# Designing a minibinder against a DUF7832 protein

An acidic surface is a demanding partner: its polar groups are already well served by water, and its nonpolar patches offer little unless a side chain fits them. This site on a DUF7832 domain-containing protein from Sanguibacter combines carboxylates, a glycine-rich loop and several aromatic rings, and a 64-residue helical minibinder has to accommodate that mixture. All structures and outcomes here are computed by a structural model, so they are plausible predictions that no measurement has verified.

Target sequence: MKFDDATWHSEGTFPADLPPEAGATHIGIFLTWLIRSQHLTDQLFATAEDDIFAVQAGTMSGAEFLLTWFDGQLTDTPLSRTGADFTMAYYEGAGGDVTFIADYADAFSDDPDIDTLYRVPDTQESYEKVAAVISYRFEQWQHAGRPPFLS

Starting binder: RSAKQILFQRVFKRVAPHAKISHIEALAEFLRELINEKGISSEEDAIELGFEYLEELEEEEAAQ

Co-folded model of the target and the binder:
């Protein structure tokens, strides 16, 4: 299952003043949460150990990791069972009322310098703001019995 | 959940990131009307109409 692709953003309607890597920022922030919450396969960890540690330490962004290891694509293949099920329920969110893209937009809706999602800076501060929401939704999802979508 | 809600979320996921954040709520309302009231069932057609609607919103703001 492919949940998102950086090229879907940079090759569509996209701010002309931004580098194409800005299409990966929201994907990379979600991936950072998956990495730091240990929702990767053992196989990926064994292959990409140094860069996984770099993402955990904050010296490599999740967008950089996504572009380096996953060719800009967020899929279920490198994710644990729990990570894949949560990403399906929240990132894909088909059939639900609550989705990651909507929460991501809401998290920056009061910042006048961020008029599109692609202008969210790829920084630890942006991550911390979004990660708090992702963690809340993960707990909601778990307490609801891990449904196929959030309401 | 209904097939209409599944279609809505798939289309929203593809279109909404391209919208200005201030337009995302209007986009959601437009897509719900398109799917629930006007009966559009093609994901590709709904995506195309969603992008056309974003363009209209931008033009309306520029005219003000």
């Amino acid at each position: 299952m492919k949940f998102d692709d950086a090229t879907w953003h940079s090759e569509g309607t996209f701010p002309a003043d931004l580098p194409p890597e800005a299409g990966a920022t929201h994907i990379g922030i979600f991936l950072t949460w998956l990495i730091r919450s240990q929702h990767l396969t053992d196989q990926l960890f064994a292959t990409a150990e140094d860069d996984i540690f770099a993402v955990q330490a904050g010296t490599m962004s999740g967008a950089e990791f996504l572009l380096t290891w996953f060719d800009g694509q967020l899929t279920d293949t490198p994710l644990s069972r729990t990570g894949a099920d949560f990403t399906m329920a929240y990132y894909e969110g088909a059939g639900g009322d609550v989705t990651f893209i909507a929460d991501y937009a809401d998290a920056f809706s009061d910042d006048p310098d961020i008029d599109t999602l692609y202008r969210v800076p790829d920084t630890q501060e942006s991550y911390e703001k979004v990660a708090a929401v992702i963690s809340y939704r993960f707990e909601q999802w778990q307490h609801a019995g891990r449904p196929p979508f959030l309401s | 959940r209904s097939a209409k809600q599944i279609l809505f979320q798939r289309v929203f996921k593809r279109v909404a990131p391209h919208a200005k954040i201030s337009h995302i709520e209007a986009l959601a309302e437009f897509l719900r009307e398109l799917i629930n009231e006007k009966g559009i069932s093609s994901e590709e057609d709904a995506i195309e109409l969603g992008f056309e609607y974003l363009e209209e919103l931008e033009e309306e703001e520029a005219a003000q």

At the outset, the binder's first helix runs from the target loop at G93–G96 toward target W8, H9 and Y118. Binder I21, in the second helix, lies beside target F108 and L117. Each candidate mutates the best design so far and is compared with it.

## The face of helix 1

R1Y+K13R+R14A+H18E is predicted to reduce affinity sharply. In the starting binder, R1 lies against target G95 and F149, K13 pairs with target E92 and hydrogen-bonds to the target's F3 backbone, R14 rests on target W8, and H18 meets target H9, G12, T13 and Y118. The variant cannot be placed reliably, and no single mutation can be blamed.

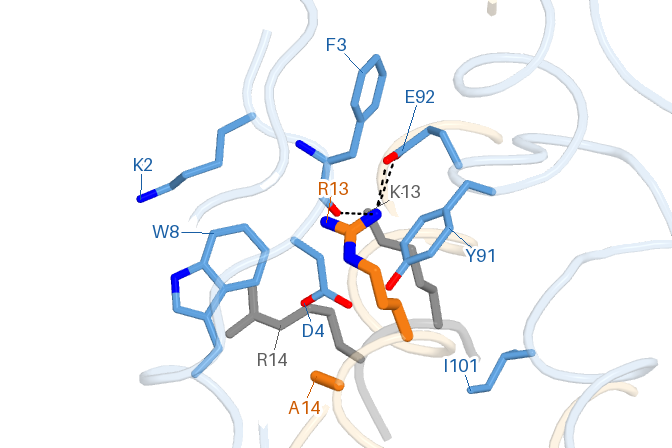
K13R and R14A near target F3, W8 and E92, with old side chains gray, new ones orange and target residues blue. The close-ups each come from a single predicted structure, whose polar contacts are dashed; the text goes by what most predictions agree on, which may be fewer bonds.

The calculations indicate that F12E strongly disfavors complex formation. Binder F12 only grazes target A102, yet with glutamate there, no dependable complex emerges. A likely cost is putting a negative charge beside a nonpolar spot on an acidic protein.

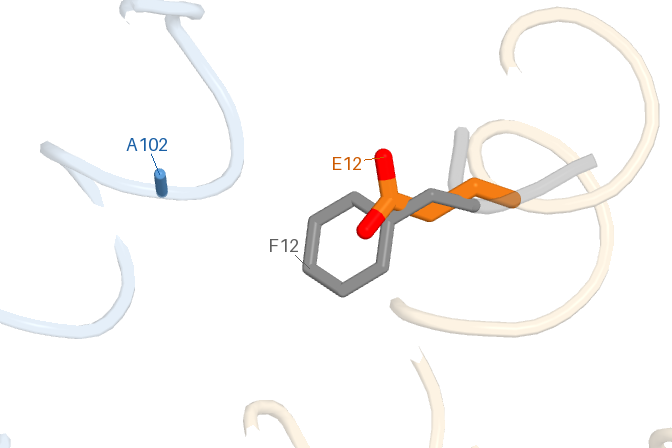
F12E beside target A102.

R1T+Q9Y+R14F+P17I probably binds far more loosely. Besides changing both arginines, it removes binder Q9, which hydrogen-bonds to the backbone of target G96, and binder P17, which nestles among target H9, I101, L117 and Y118. The model finds no convincing arrangement, so the replacements' contacts are unknown.

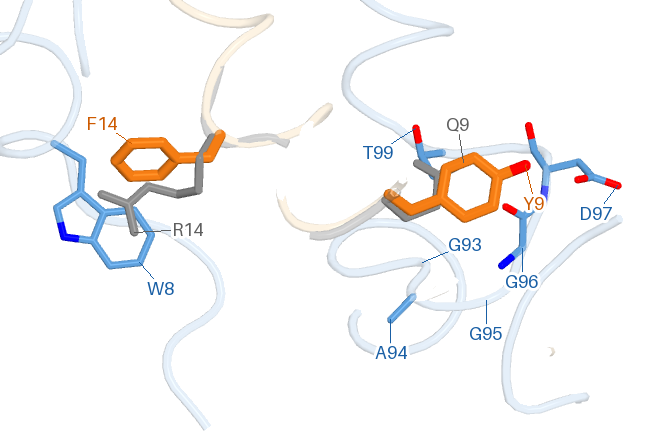
Q9Y and R14F, laid onto the earlier design's pose, near target W8, G93–D97 and T99.

## Along the glycine-rich loop and behind it

For I6V+A26K, the computed result is tighter binding. The binder's new valine touches target A94 just as isoleucine did, while position 26 in helix 2 makes no lasting contact either way. Added positive charge might suit the acidic target, but the contacts do not explain the gain. Both mutations are carried forward.

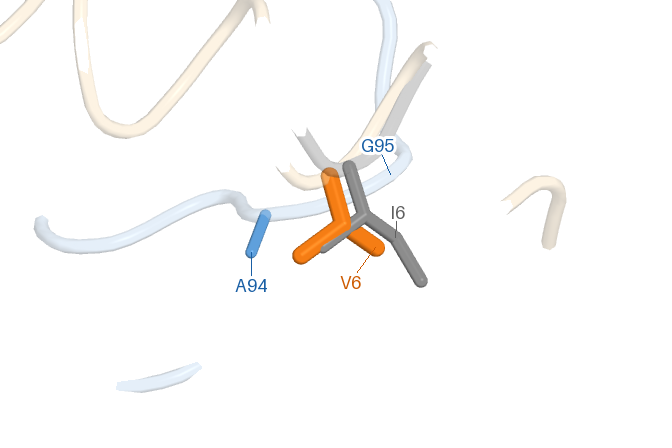
I6V beside target A94 and G95.

F12K is expected to be a much weaker binder than the best design so far. The phenylalanine now packs against target A102, and lysine loses that contact. Binder Q9 also slips from target G93 and T99, and binder P17 from target I101. Since both charges fare badly, the ring probably provides nonpolar support for neighboring contacts.

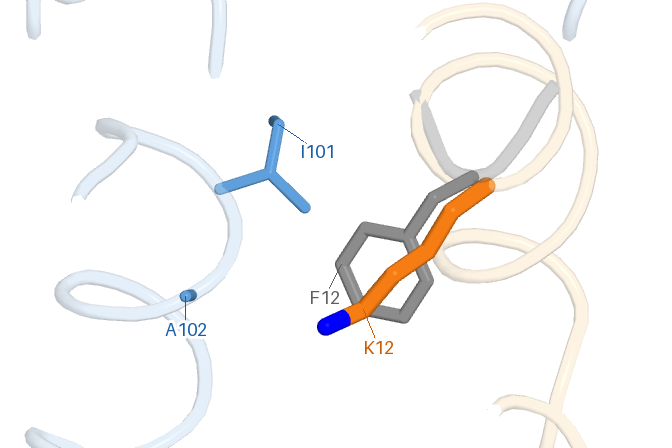
F12K near target I101 and A102.

With Q5D on the binder, predicted binding goes down. Aspartate still touches target G95 but loses glutamine's hydrogen bond to the target's G96 backbone. It is shorter and has no side-chain donor. Binder R32 gains a salt bridge to target D97, while binder R1, Q9 and F12 each give up contact.

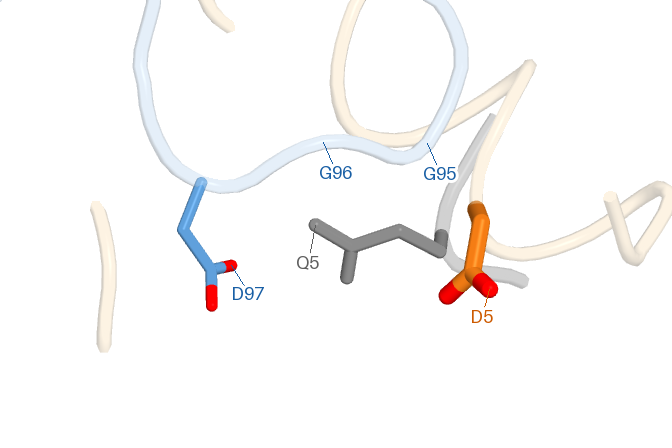
Q5D beside target G95, G96 and D97.

Q5N+R14Y greatly lowers the modelled affinity, leaving no trustworthy pose. Asparagine keeps the amide of binder Q5 but may lack the reach to bond with target G96. Tyrosine also replaces the arginine on target W8, so either mutation could be responsible.

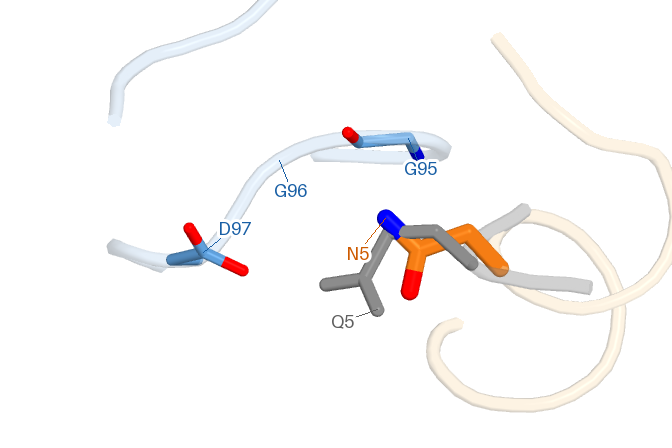
Q5N beside target G95, G96 and D97.

According to the calculations, L54V favors complex formation. Neither leucine nor valine at this position in the binder's third helix makes steady contact with the target. The contacts offer no explanation, although a change in how the binder's own helices pack is possible. V54 joins V6 and K26 in the best design so far.

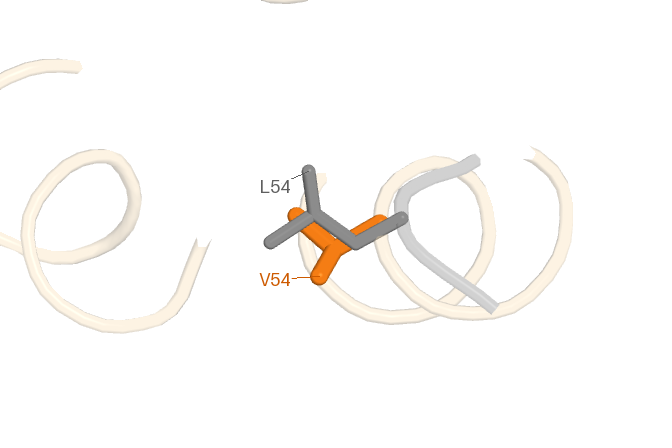
L54V, with no target residue close enough to be drawn.

R1L+Q9K is likely to bind much less tightly, and its placement is unresolved. Both original residues engage the target's loop: binder R1 now hydrogen-bonds to the A94 backbone, and binder Q9 to that of G96. Leucine has no side-chain donor, and lysine has a different geometry from an amide, so both bonds may be at risk.

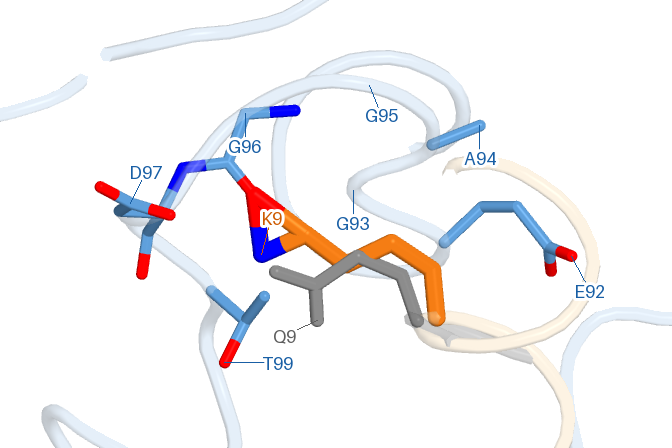
Q9K near target E92–D97 and T99.

## Around the turn between helices 1 and 2

F12I+H18S+K20H+E55N gives weaker computed binding. On the binder, I12 loses target A102, and S18 keeps the hydrogen bond to the target's T13 backbone but gives up H9, G12 and Y118. H20 settles against target D115, and N55 only brushes target T13. Binder P17 gains a backbone bond to target L117 but sheds much of its packing. Smaller side chains plausibly leave this surface underfilled.

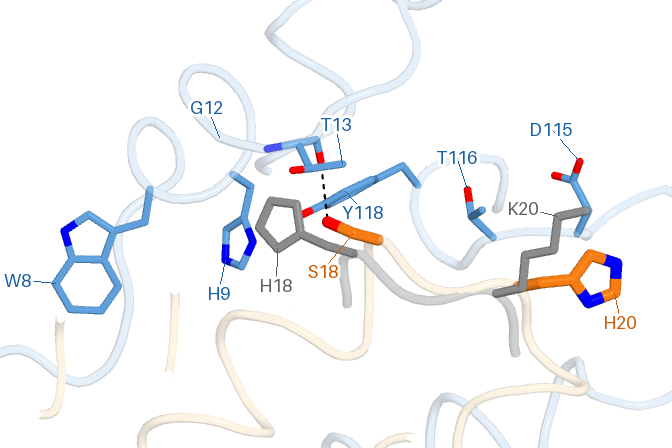
H18S and K20H near target H9, T13, D115 and Y118.

R14Q+E55M is predicted to make a far weaker binder. Binder Q14 no longer holds target W8, and M55 loses a marginal contact with target T13. Arginine can lay its flat, positive end against a tryptophan ring, so that loss is the likelier cause, though the mutations are not separated.

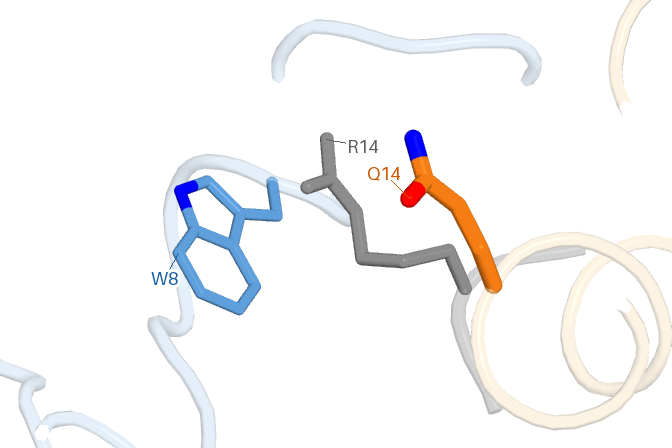
R14Q beside target W8.

With R1K+K20F, modelled binding falls. Binder K1 keeps target G95 and F149 and forms a salt bridge with target D97, but loses arginine's hydrogen bond to the target's A94 backbone. Binder F20 packs against target D115 and T116, while binder P17 leaves target H9. Extra contacts need not repay what a mutation costs.

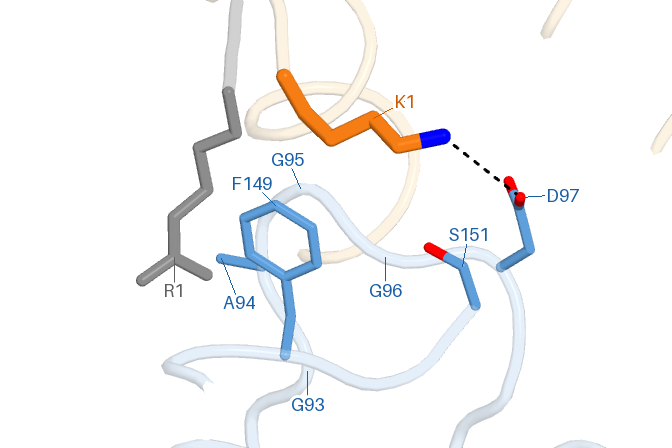
R1K near target A94, G95, D97 and F149.

R14W+A16G+P17L+E55K cuts predicted affinity steeply, with no credible complex to inspect. Binder A16 and E55 only skim the target, whereas R14 rests on target W8 and P17 fits among target H9, I101, L117 and Y118. Losing proline's compact ring could spoil that fit, and glycine could loosen the helix, but these remain inferences.

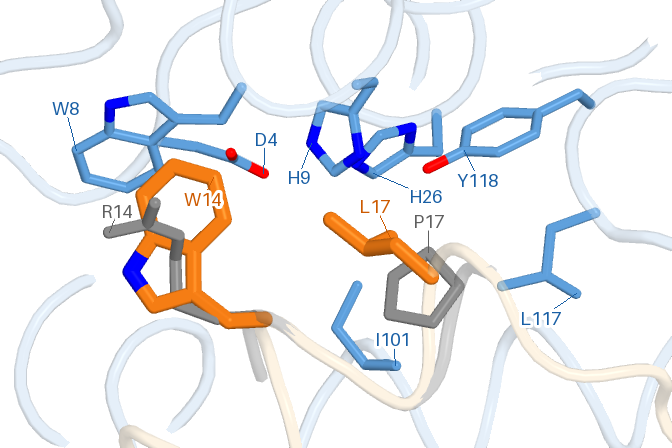
P17L and R14W, laid onto the earlier design's pose, near target W8, H9, I101, L117 and Y118.

The calculations show Q5D, now in the V54 background, disfavoring the complex. Again aspartate keeps target G95 and loses the bond to the target's G96 backbone, even as binder F12 picks up target I101. The repeat supports a role for glutamine's long, hydrogen-donating side chain.

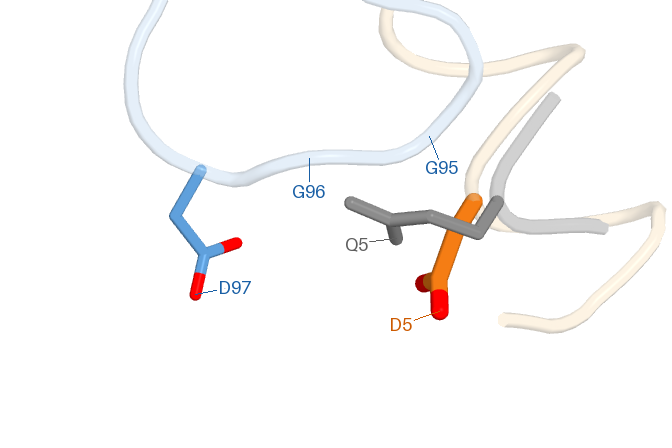
Q5D next to target G95, G96 and D97.

## The start of helix 2

R1F+F12M+K20I+I21Q is probably far looser than the best design so far, and no pose is well supported. Binder I21 packs against target F108, S109 and I114–L117, with a backbone hydrogen bond to target D115. A polar amide seems ill suited to that largely nonpolar pocket, but the changes at R1, F12 and the lightly engaged K20 cloud the reading.

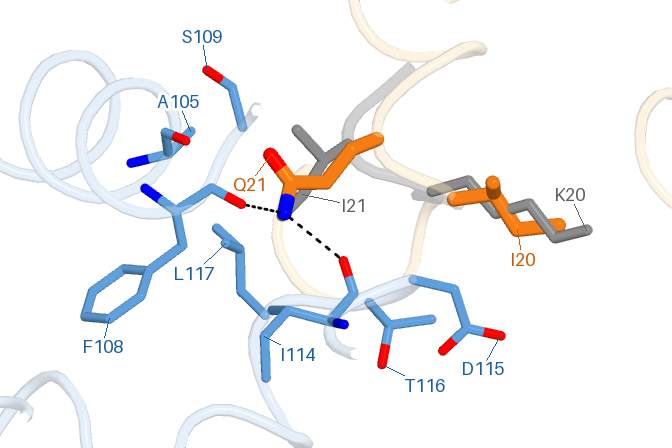
I21Q and K20I near target F108, I114, D115 and L117.

Computed binding for R14V+I21F is much weaker, again without a reliable complex. Phenylalanine keeps binder position 21 nonpolar but may be too bulky for the space beside target F108 and L117. Valine simultaneously removes the long side chain that reaches target W8.

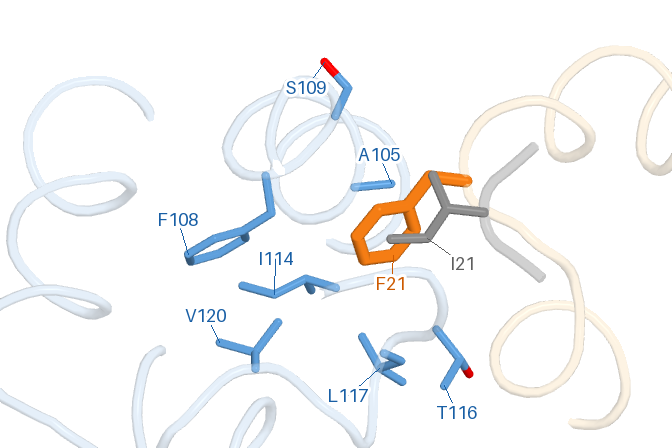
I21F near target F108, I114 and L117.

R1K+R14I+I21L+R32K is expected to be a considerably weaker binder. Binder L21 keeps target F108, I114, L117 and the backbone bond to D115, but loses packing on target S109, D115 and T116. Binder I14 still touches target W8, while K1 loses its hold on the target and position 32 makes no steady contact either way. Even conservative swaps may disturb a close fit.

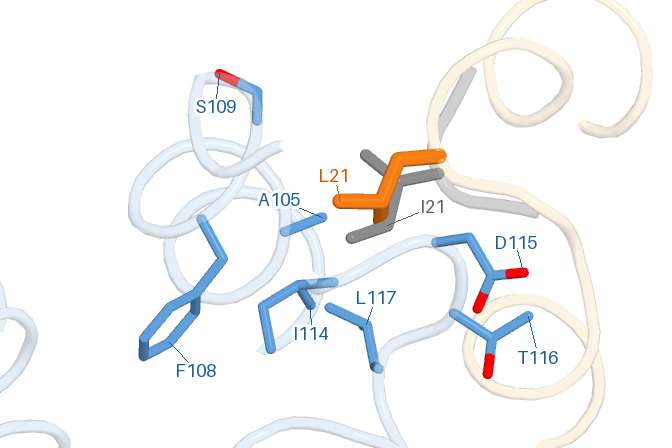
I21L near target F108, S109 and I114–L117.

## The periphery and the target's E92

With K4E+E29D+E43L+F51N on the binder, predicted binding rises. None of these positions contacts the target steadily, before or after. Binder F12 gains target I101 and binder P17 loses target H9, but those shifts also occur in poorer candidates, so the contacts leave the improvement unexplained. All four mutations are kept.

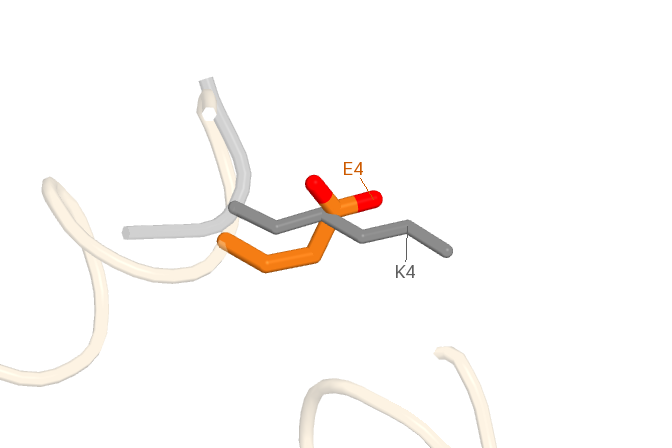
K4E, with no target residue near enough to be drawn.

R10H markedly reduces predicted affinity. In the best design so far, binder R10 forms a salt bridge with target E92. Histidine, shorter and mostly neutral, manages only a hydrogen bond there, and binder K13 loses its packing on target Y91. This single mutation suggests that the carboxylate needs a long, positively charged partner.

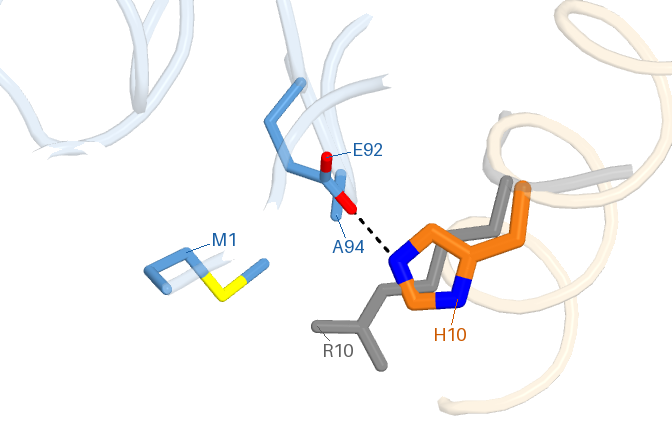
R10H near target M1, E92 and A94.

## What this target wants

The best design overall carries K4E+I6V+A26K+E29D+E43L+F51N+L54V. Its modelled interface is confident, and it is predicted to bind far better than the start.

Final binder: RSAEQVLFQRVFKRVAPHAKISHIEKLADFLRELINEKGISSLEDAIELGNEYVEELEEEEAAQ

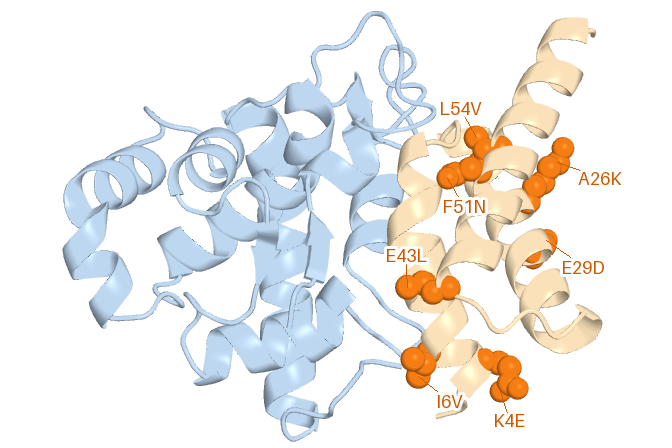
The whole final complex, with the target pale blue, the binder pale orange and side chains that differ from the start as orange spheres.

The predictions favor keeping the interface largely intact, since the gains come from peripheral mutations and a small trim beside target A94. Single mutations give the firmest guidance: glutamine at binder position 5 to reach the target's G96 backbone, arginine at 10 for target E92, and an uncharged ring at 12 beside target I101 and A102.

Combined mutations support the rest less directly. The favored binder has R1 and Q9 along the target's loop, K13 at target E92, R14 on target W8, compact P17 and aromatic H18 against target Y118, and I21 in the pocket by target F108 and L117. The predictions argue against charge at position 12, shorter side chains at 5 or 10, and changes in shape or polarity at 14, 17 and 21.